Mutating a minibinder against a DUF488 domain-containing protein

This site on a DUF488 domain-containing protein mixes aromatic and aliphatic side chains with exposed loop backbone and scattered charges. A binder, here a 68-residue helical minibinder, has to fit that surface while compensating for the water it strips from polar groups. All structures and effects below come from a model's assessment of the predicted interface, and none is confirmed by experiment.

Target: MEIATIGFTRTSAESFFGRIAESGVAEVWDVRLKKSSQLAGFAKQGDLKYFLESLCGVSYVEVPELAPEAGLLKAYRAKSICWDDYQDAYLNLIRTRRVEQVLNAPLNGSGIALLCSEDTPGQCHRRLAAEYLQQHWKGVVVRHL

Starting binder: GNQEEDDDDDLDLEADSPANRLREILEYEDFIRYTRRLLRNTSDPGRRRRYMRPIAIAERRLRRLRAA

Modelled complex:
């Protein structure tokens, strides 16, 4: 099974939807902390689900279990903690949530794509989530789209 | 929040700035252009129906953005 990651900030519709369509994933898992954010027009909540289904034939799923806590993200953004501290805290959070036990991969072994807003995965919780699930689910390959 | 006082991108405190409206217009124009290309590149009736609906939705949103 493949776990892909993708972001949409500063990307074209062609790049975003094209990468998802070419990836072969069955589901897009939205792992954003969604209090109030500015979204790309096509990435607005109601539209994104419909556009992914219509253009790519993939399901859209909200997965708050993989979202960071607001306080943790705020502390990192304010530089009150470094990336390593954020990483450790985020990994502990999803471990405590037991995400590898409560979340279900698609039954047919189809891949998923973890979605957040950042344009790169390097210092983003989507990468940490993908690597965590890779360690706990059998036969997982991670690919950053 | 704004960029200087609160670096939390998940706060929806500013929904109607001229810069944000222009960005949305450009993004919907880009989406429509891409989806029209998908429509032109298929003769399958099911795929054509699937692509026409998102275009119609995006066009309505674009008309509202341009009228404001």
């Amino acid at each position: 099974m493949e776990i892909a990651t993708i972001g949409f900030t500063r990307t074209s519709a062609e790049s975003f939807f094209g990468r998802i369509a070419e990836s072969g994933v069955a589901e897009v898992w939205d792992v954003r902390l969604k209090k109030s954010s500015q979204l790309a027009g096509f990435a607005k909540q109601g539209d994104l689900k419909y556009f992914l289904e219509s253009l790519c034939g993939v399901s859209y799923v909200e997965v708050p279990e993989l979202a960071p806590e607001a306080g943790l993200l705020k502390a990192y953004r304010a530089k009150s903690i470094c990336w390593d501290d954020y990483q450790d805290a985020y990994l502990n959070l999803i471990r405590t949530r037991r995400v590898e036990q409560v979340l279900n991969a698609p039954l047919n072994g189809s891949g998923i794509a973890l979605l957040c807003s950042e344009d790169t995965p390097g210092q983003c919780h989507r990468r940490l989530a993908a690597e965590y699930l890779q360690q706990h689910w059998k036969g997982v390959v991670v690919r950053h789209l | 929040g704004n960029q200087e006082e609160d670096d939390d991108d998940d706060l929806d405190l500013e929904a109607d700035s001229p810069a944000n409206r222009l960005r949305e217009i450009l993004e919907y124009e880009d989406f429509i252009r891409y989806t029209r290309r998908l429509l032109r590149n298929t003769s399958d009736p099911g795929r054509r129906r699937r692509y026409m609906r998102p275009i119609a939705i995006a066009e309505r949103r674009l008309r509202r953005l341009r009228a404001a």

The starting binder is the initial running best and meets the target mainly through helices 2 and 3. Each mutant is built on the running best and compared with it. Residues belong to the binder unless marked as the target's.

L38P comes out far behind in the prediction. L38, in helix 2, rests against target L55, whereas the mutant cannot be placed reliably on the target. Proline lacks a backbone NH and probably disrupts the helix here.

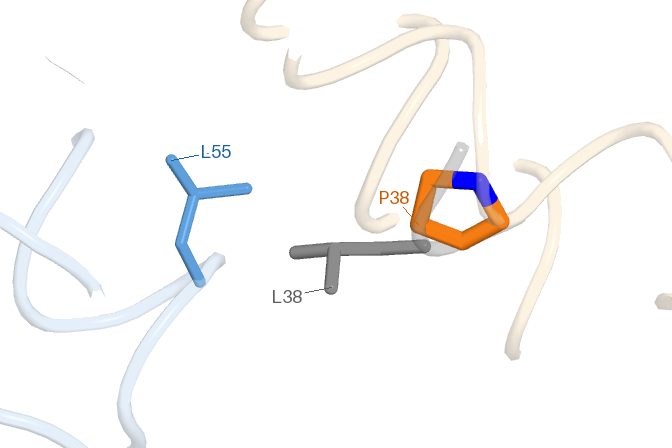
L38P beside target L55, with the old side chain in gray, the new one in orange and target residues in blue. Here and below, any dashes link polar atoms that lie close in one sampled model; the text goes by what most predictions agree on, which may be fewer bonds.

D10L, D12F, L38M and I57Y together have a large negative predicted effect. Neither new helix 1 residue holds a target contact, and M38 loses target L55. In helix 3, Y57 keeps isoleucine's contacts with target Y50 and F51 and adds a hydrogen bond to target D47, but the binder shifts, separating Y28 from the backbone of target G41 and F31 from target F42. The larger ring may be responsible, though it is not tested alone.

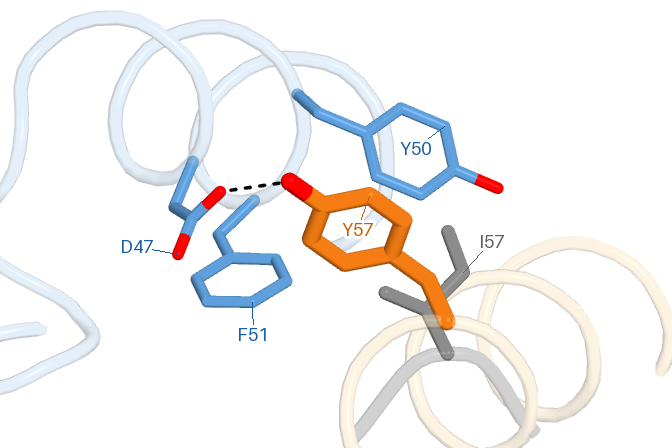
I57Y with target D47, Y50 and F51.

I57V leaves the prediction about level, so I57 stays. Although the binder moves, valine still lies against target Y50 and F51, suggesting that a smaller branched hydrocarbon suffices.

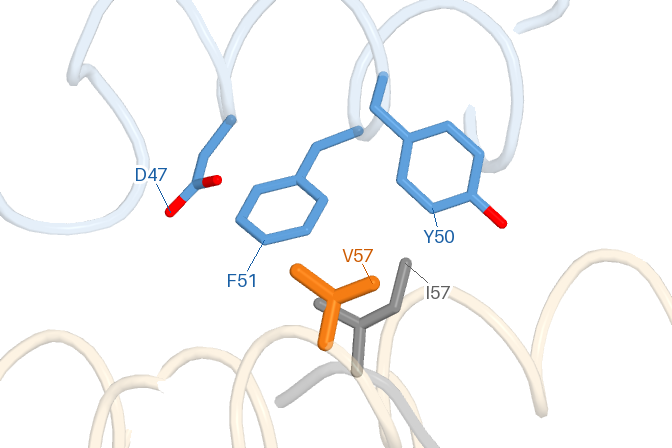
I57V with target D47, Y50 and F51.

F31Y is strongly disfavored by the calculation. F31, in helix 2, nestles among target A13, F17, F42, F51 and L55, and tyrosine has the same neighbors. The contacts alone do not explain the loss, but burying a hydroxyl in a nonpolar pocket is a likely cost.

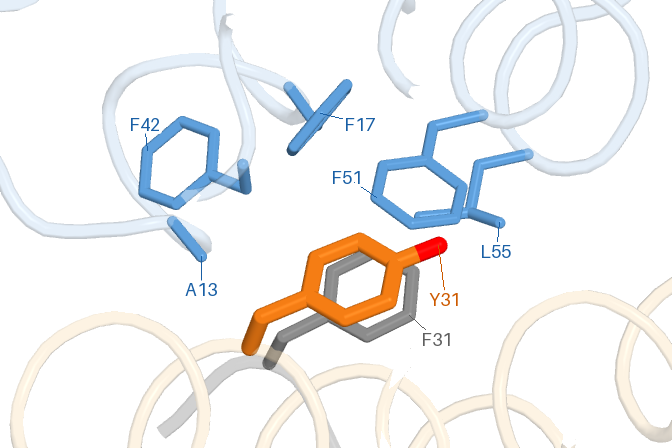
F31Y among target A13, F17, F42, F51 and L55.

P54A comes out ahead in the prediction and becomes the running best. The proline, in helix 3, touches target Y50, F51, S54 and L55, while alanine, in an adjusted pose, keeps only the aromatic partners. Restoring a backbone NH may let the helix sit more comfortably despite the reduced contact.

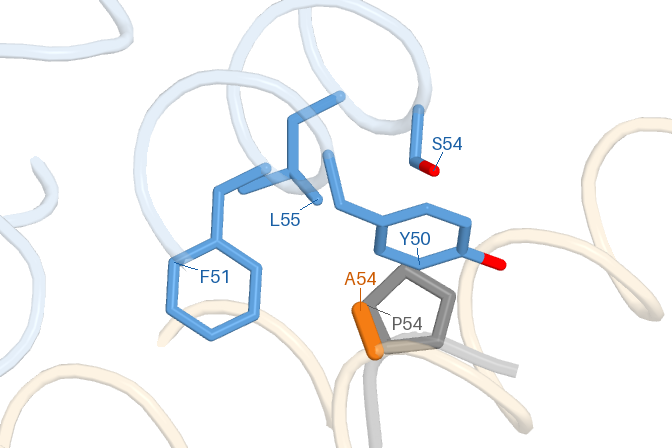
P54A with target Y50, F51, S54 and L55.

Combining E14Y, Y34N, R50L and R53V is predicted to weaken binding greatly. Beforehand, loop residue E14 has no stable partner, Y34 in helix 2 covers target A13, E14 and L55, and R50 and R53 in helix 3 meet target S54 and Y50, respectively. The mutant has no dependable placement, so blaming the lost Y34 ring is only a plausible guess.

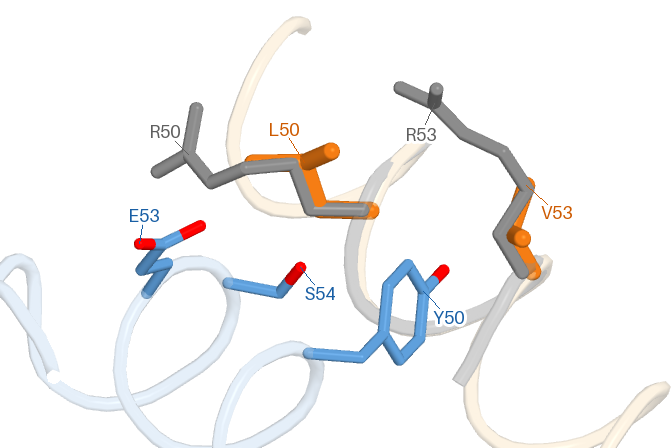
R50L and R53V with target Y50, E53 and S54.

The mutant carrying D10M, L11P, E27K and L38F falls far behind in the prediction. In a shifted pose, K27 in helix 2 keeps glutamate's contact with target F42 and adds hydrogen bonds to the backbone of target F8 and T11, while F38 still meets target L55. Positions 10 and 11 lose glancing contacts with target L39 and R77. A proline in helix 1, or the charge reversal at 27, may outweigh the new bonds.

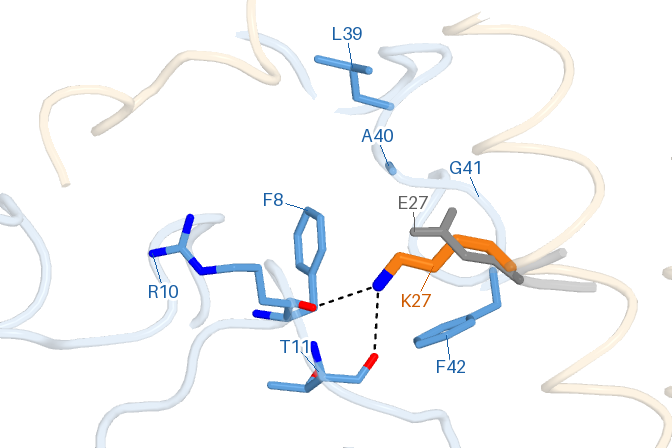
E27K with target F8, T11, G41 and F42.

For F31L, the predicted effect is negative. Leucine retains target A13, F17 and F51 but no longer reaches target F42 or L55. The binder moves, and Y28 loses its hydrogen bond to target G41. Being nonpolar is apparently not enough here without the size and shape of the phenyl ring.

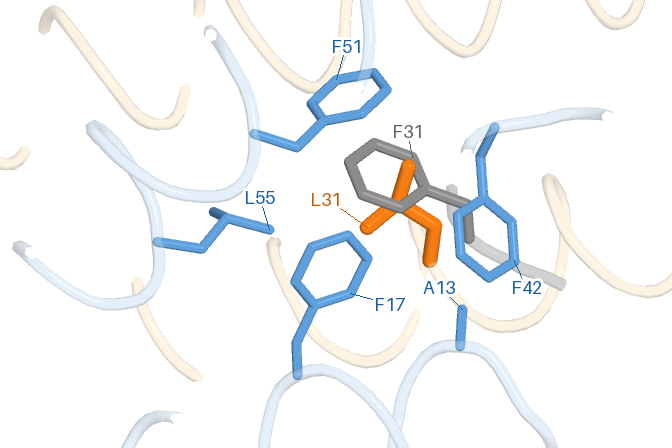
F31L among target A13, F17, F42, F51 and L55.

E5I, A15R, D30W and R50N are, as a set, heavily disfavored by the calculation. In the running best, E5 has no lasting contact, loop residue A15 touches target Q38, D30 in helix 2 accepts a hydrogen bond from the backbone of target A13, and R50 meets target S54. Tryptophan's side chain cannot accept that bond, which may matter, but no reliable complex emerges to show the cause.

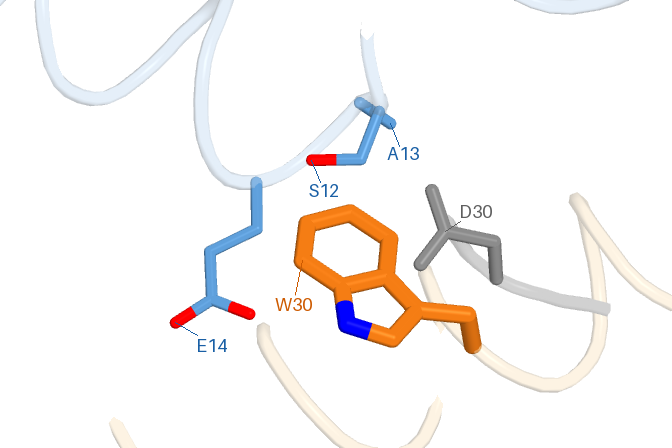
D30W with target S12, A13 and E14.

E24A, E27M, R53E and R64E together are predicted to strengthen binding greatly, and all four pass into the running best. A24 in helix 2 settles against target L39, which glutamate only grazes. M27 extends that position's contact from target F42 to target F8, A40 and G41 as well. In helix 3, E53 keeps the contact with target Y50, and E64 newly brushes target Q38.

The accompanying shift brings L11 against target R77, E14 against target K34 and I57 against target D47. Replacing carboxylates with nonpolar groups beside a largely hydrophobic stretch of the target plausibly helps, although no single mutation can take the credit.

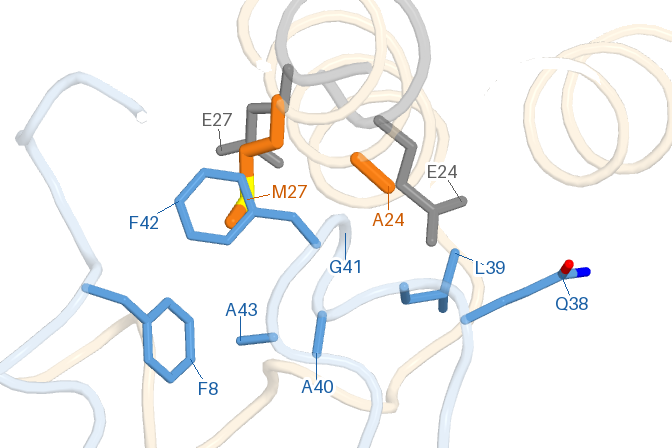
E27M and E24A with target F8, L39, A40, G41 and F42.

D9N makes little difference to the prediction and is not kept. D9, in helix 1, has no regular partner, and asparagine only skims target R77. A new contact between L13 and target A40 brings no evident benefit.

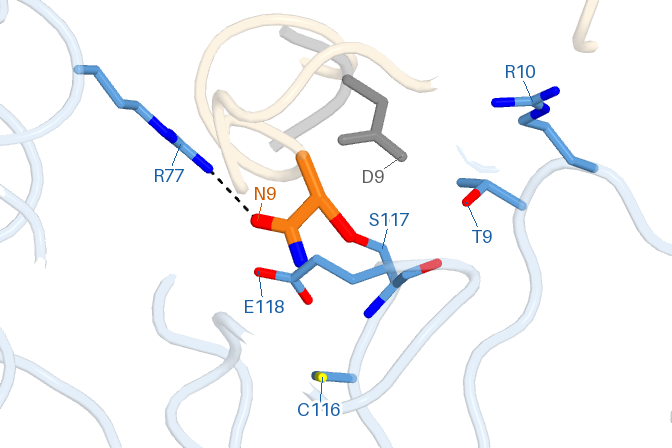
D9N with target T9, R10, R77 and S117.

With L13S, M27H, D30E and R50A, the binder comes out behind in the prediction. Loop position 13 remains marginal, while H27 keeps only target F42 among methionine's partners. E30 adds a hydrogen bond to the backbone of target E14 but approaches that residue's negative charge, and A50 trades contact with target S54 for a backbone hydrogen bond to target Y50. Contacts with target K34 and Q38 also disappear. Reduced packing and charge repulsion may outweigh the added bonds.

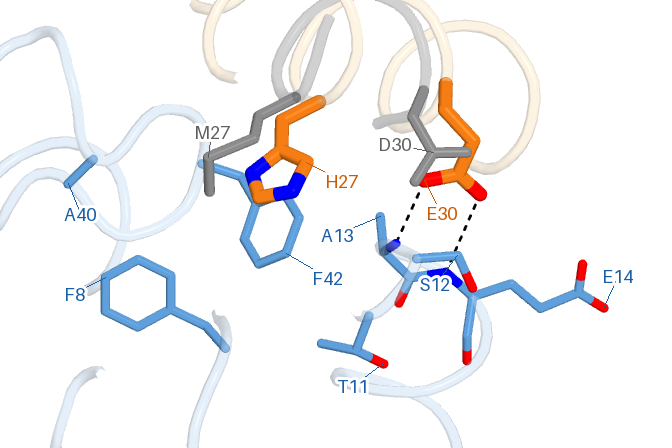
M27H and D30E with target F8, S12, A13, E14, A40 and F42.

D9K, M27Q, A54I and L65Y have a strongly negative predicted effect in combination. K9 remains unengaged. Q27 hydrogen-bonds to the backbone of target F8 but gives up target A40 and G41. I54 adds contact with target L55, while Y65 in helix 3 loosens leucine's contact with target Q38. Elsewhere, Y34 leaves target L55, L11 leaves target R77, and Y28 loses its bond to target G41. Poorer packing at 27 and crowding at 54 are both possible causes.

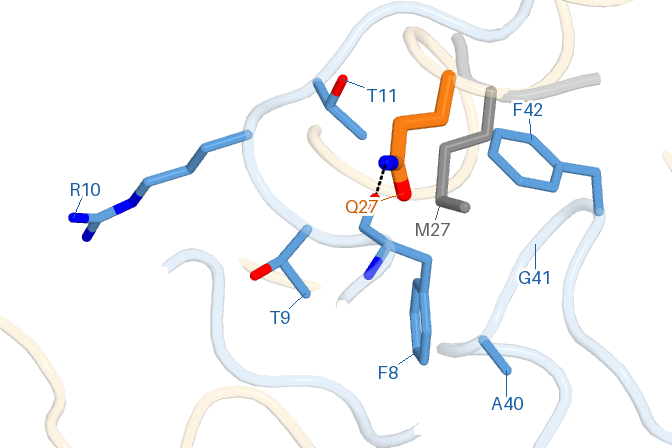
M27Q with target F8, A40, G41 and F42.

D9A is essentially neutral in the calculation, and D9 stays. Neither side chain engages the target consistently, which fits the indifference to asparagine here.

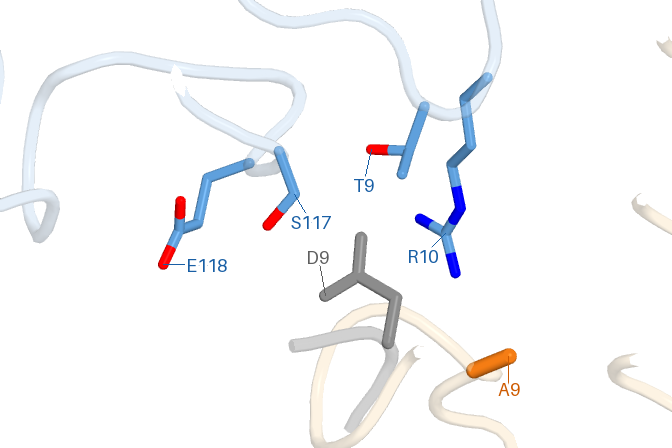
D9A with target T9, R10, S117 and E118.

The combination of E14R, A24S, M27Q and T35M is predicted to weaken binding sharply. R14 loses target K34, perhaps through charge repulsion. S24 adds a hydrogen bond to the backbone of target L39, and Q27 again exchanges packing for a bond to target F8. M35, in helix 2, presses on target L55, which threonine only brushes, and in the shifted pose Y34 and L38 both lose that residue. Methionine may displace them, but the effects cannot be separated.

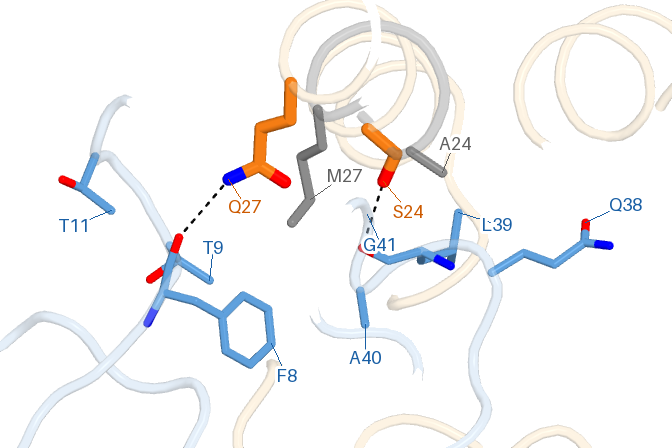
M27Q and A24S with target F8, L39, A40 and G41.

E14Q comes out about even in the prediction and is not adopted. The contact with target K34 disappears, so it seems dispensable, and its loss alone is unlikely to explain the previous result.

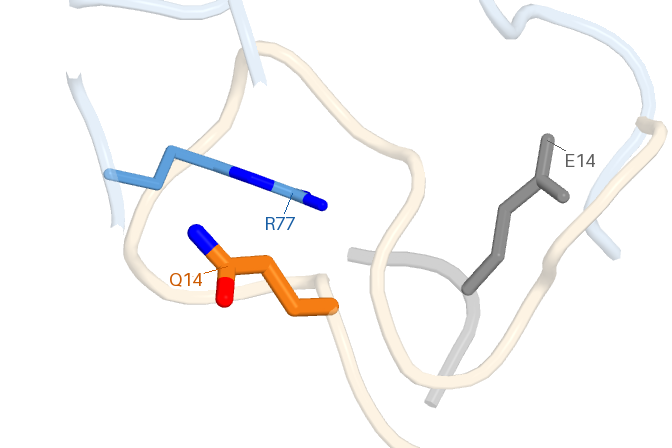
E14Q with target R77, the old binder overlaid on the new pose.

The best design overall carries E24A, E27M, R53E, P54A and R64E. It comes out far ahead of the starting binder in the prediction, with a confidently modelled interface.

Final binder: GNQEEDDDDDLDLEADSPANRLRAILMYEDFIRYTRRLLRNTSDPGRRRRYMEAIAIAERRLRELRAA

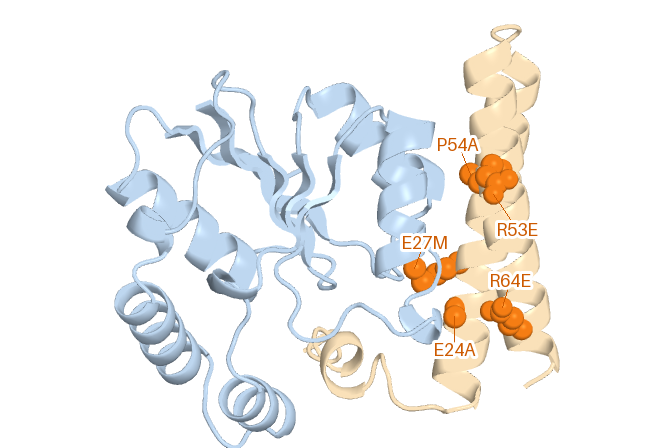
The final complex, with the target in pale blue, the binder in pale orange and side chains that differ from the start as orange spheres.

The predictions favor a nonpolar core built around phenylalanine at 31, in the pocket formed by target A13, F17, F42, F51 and L55. Y34 and L38 cover target L55, while alanine at 54 and isoleucine or valine at 57 suit target Y50 and F51. Alanine at 24 and methionine at 27 appear to suit the target stretch from L39 to F42, though that evidence comes from combined mutations. Around this core, the best model keeps polar links from Y28 to target G41 and D47, D30 to target A13, R37 to target E14 and R61 to target D47, none tested in isolation. Positions 9 and 14 tolerate the single changes tried.

The calculation disfavors a hydroxyl or a smaller side chain at 31, and proline at helical positions 38 and 54. Less certainly, it argues against polar residues at 27 and extra bulk near target Y50, F51 and L55, even in mutants that gain hydrogen bonds.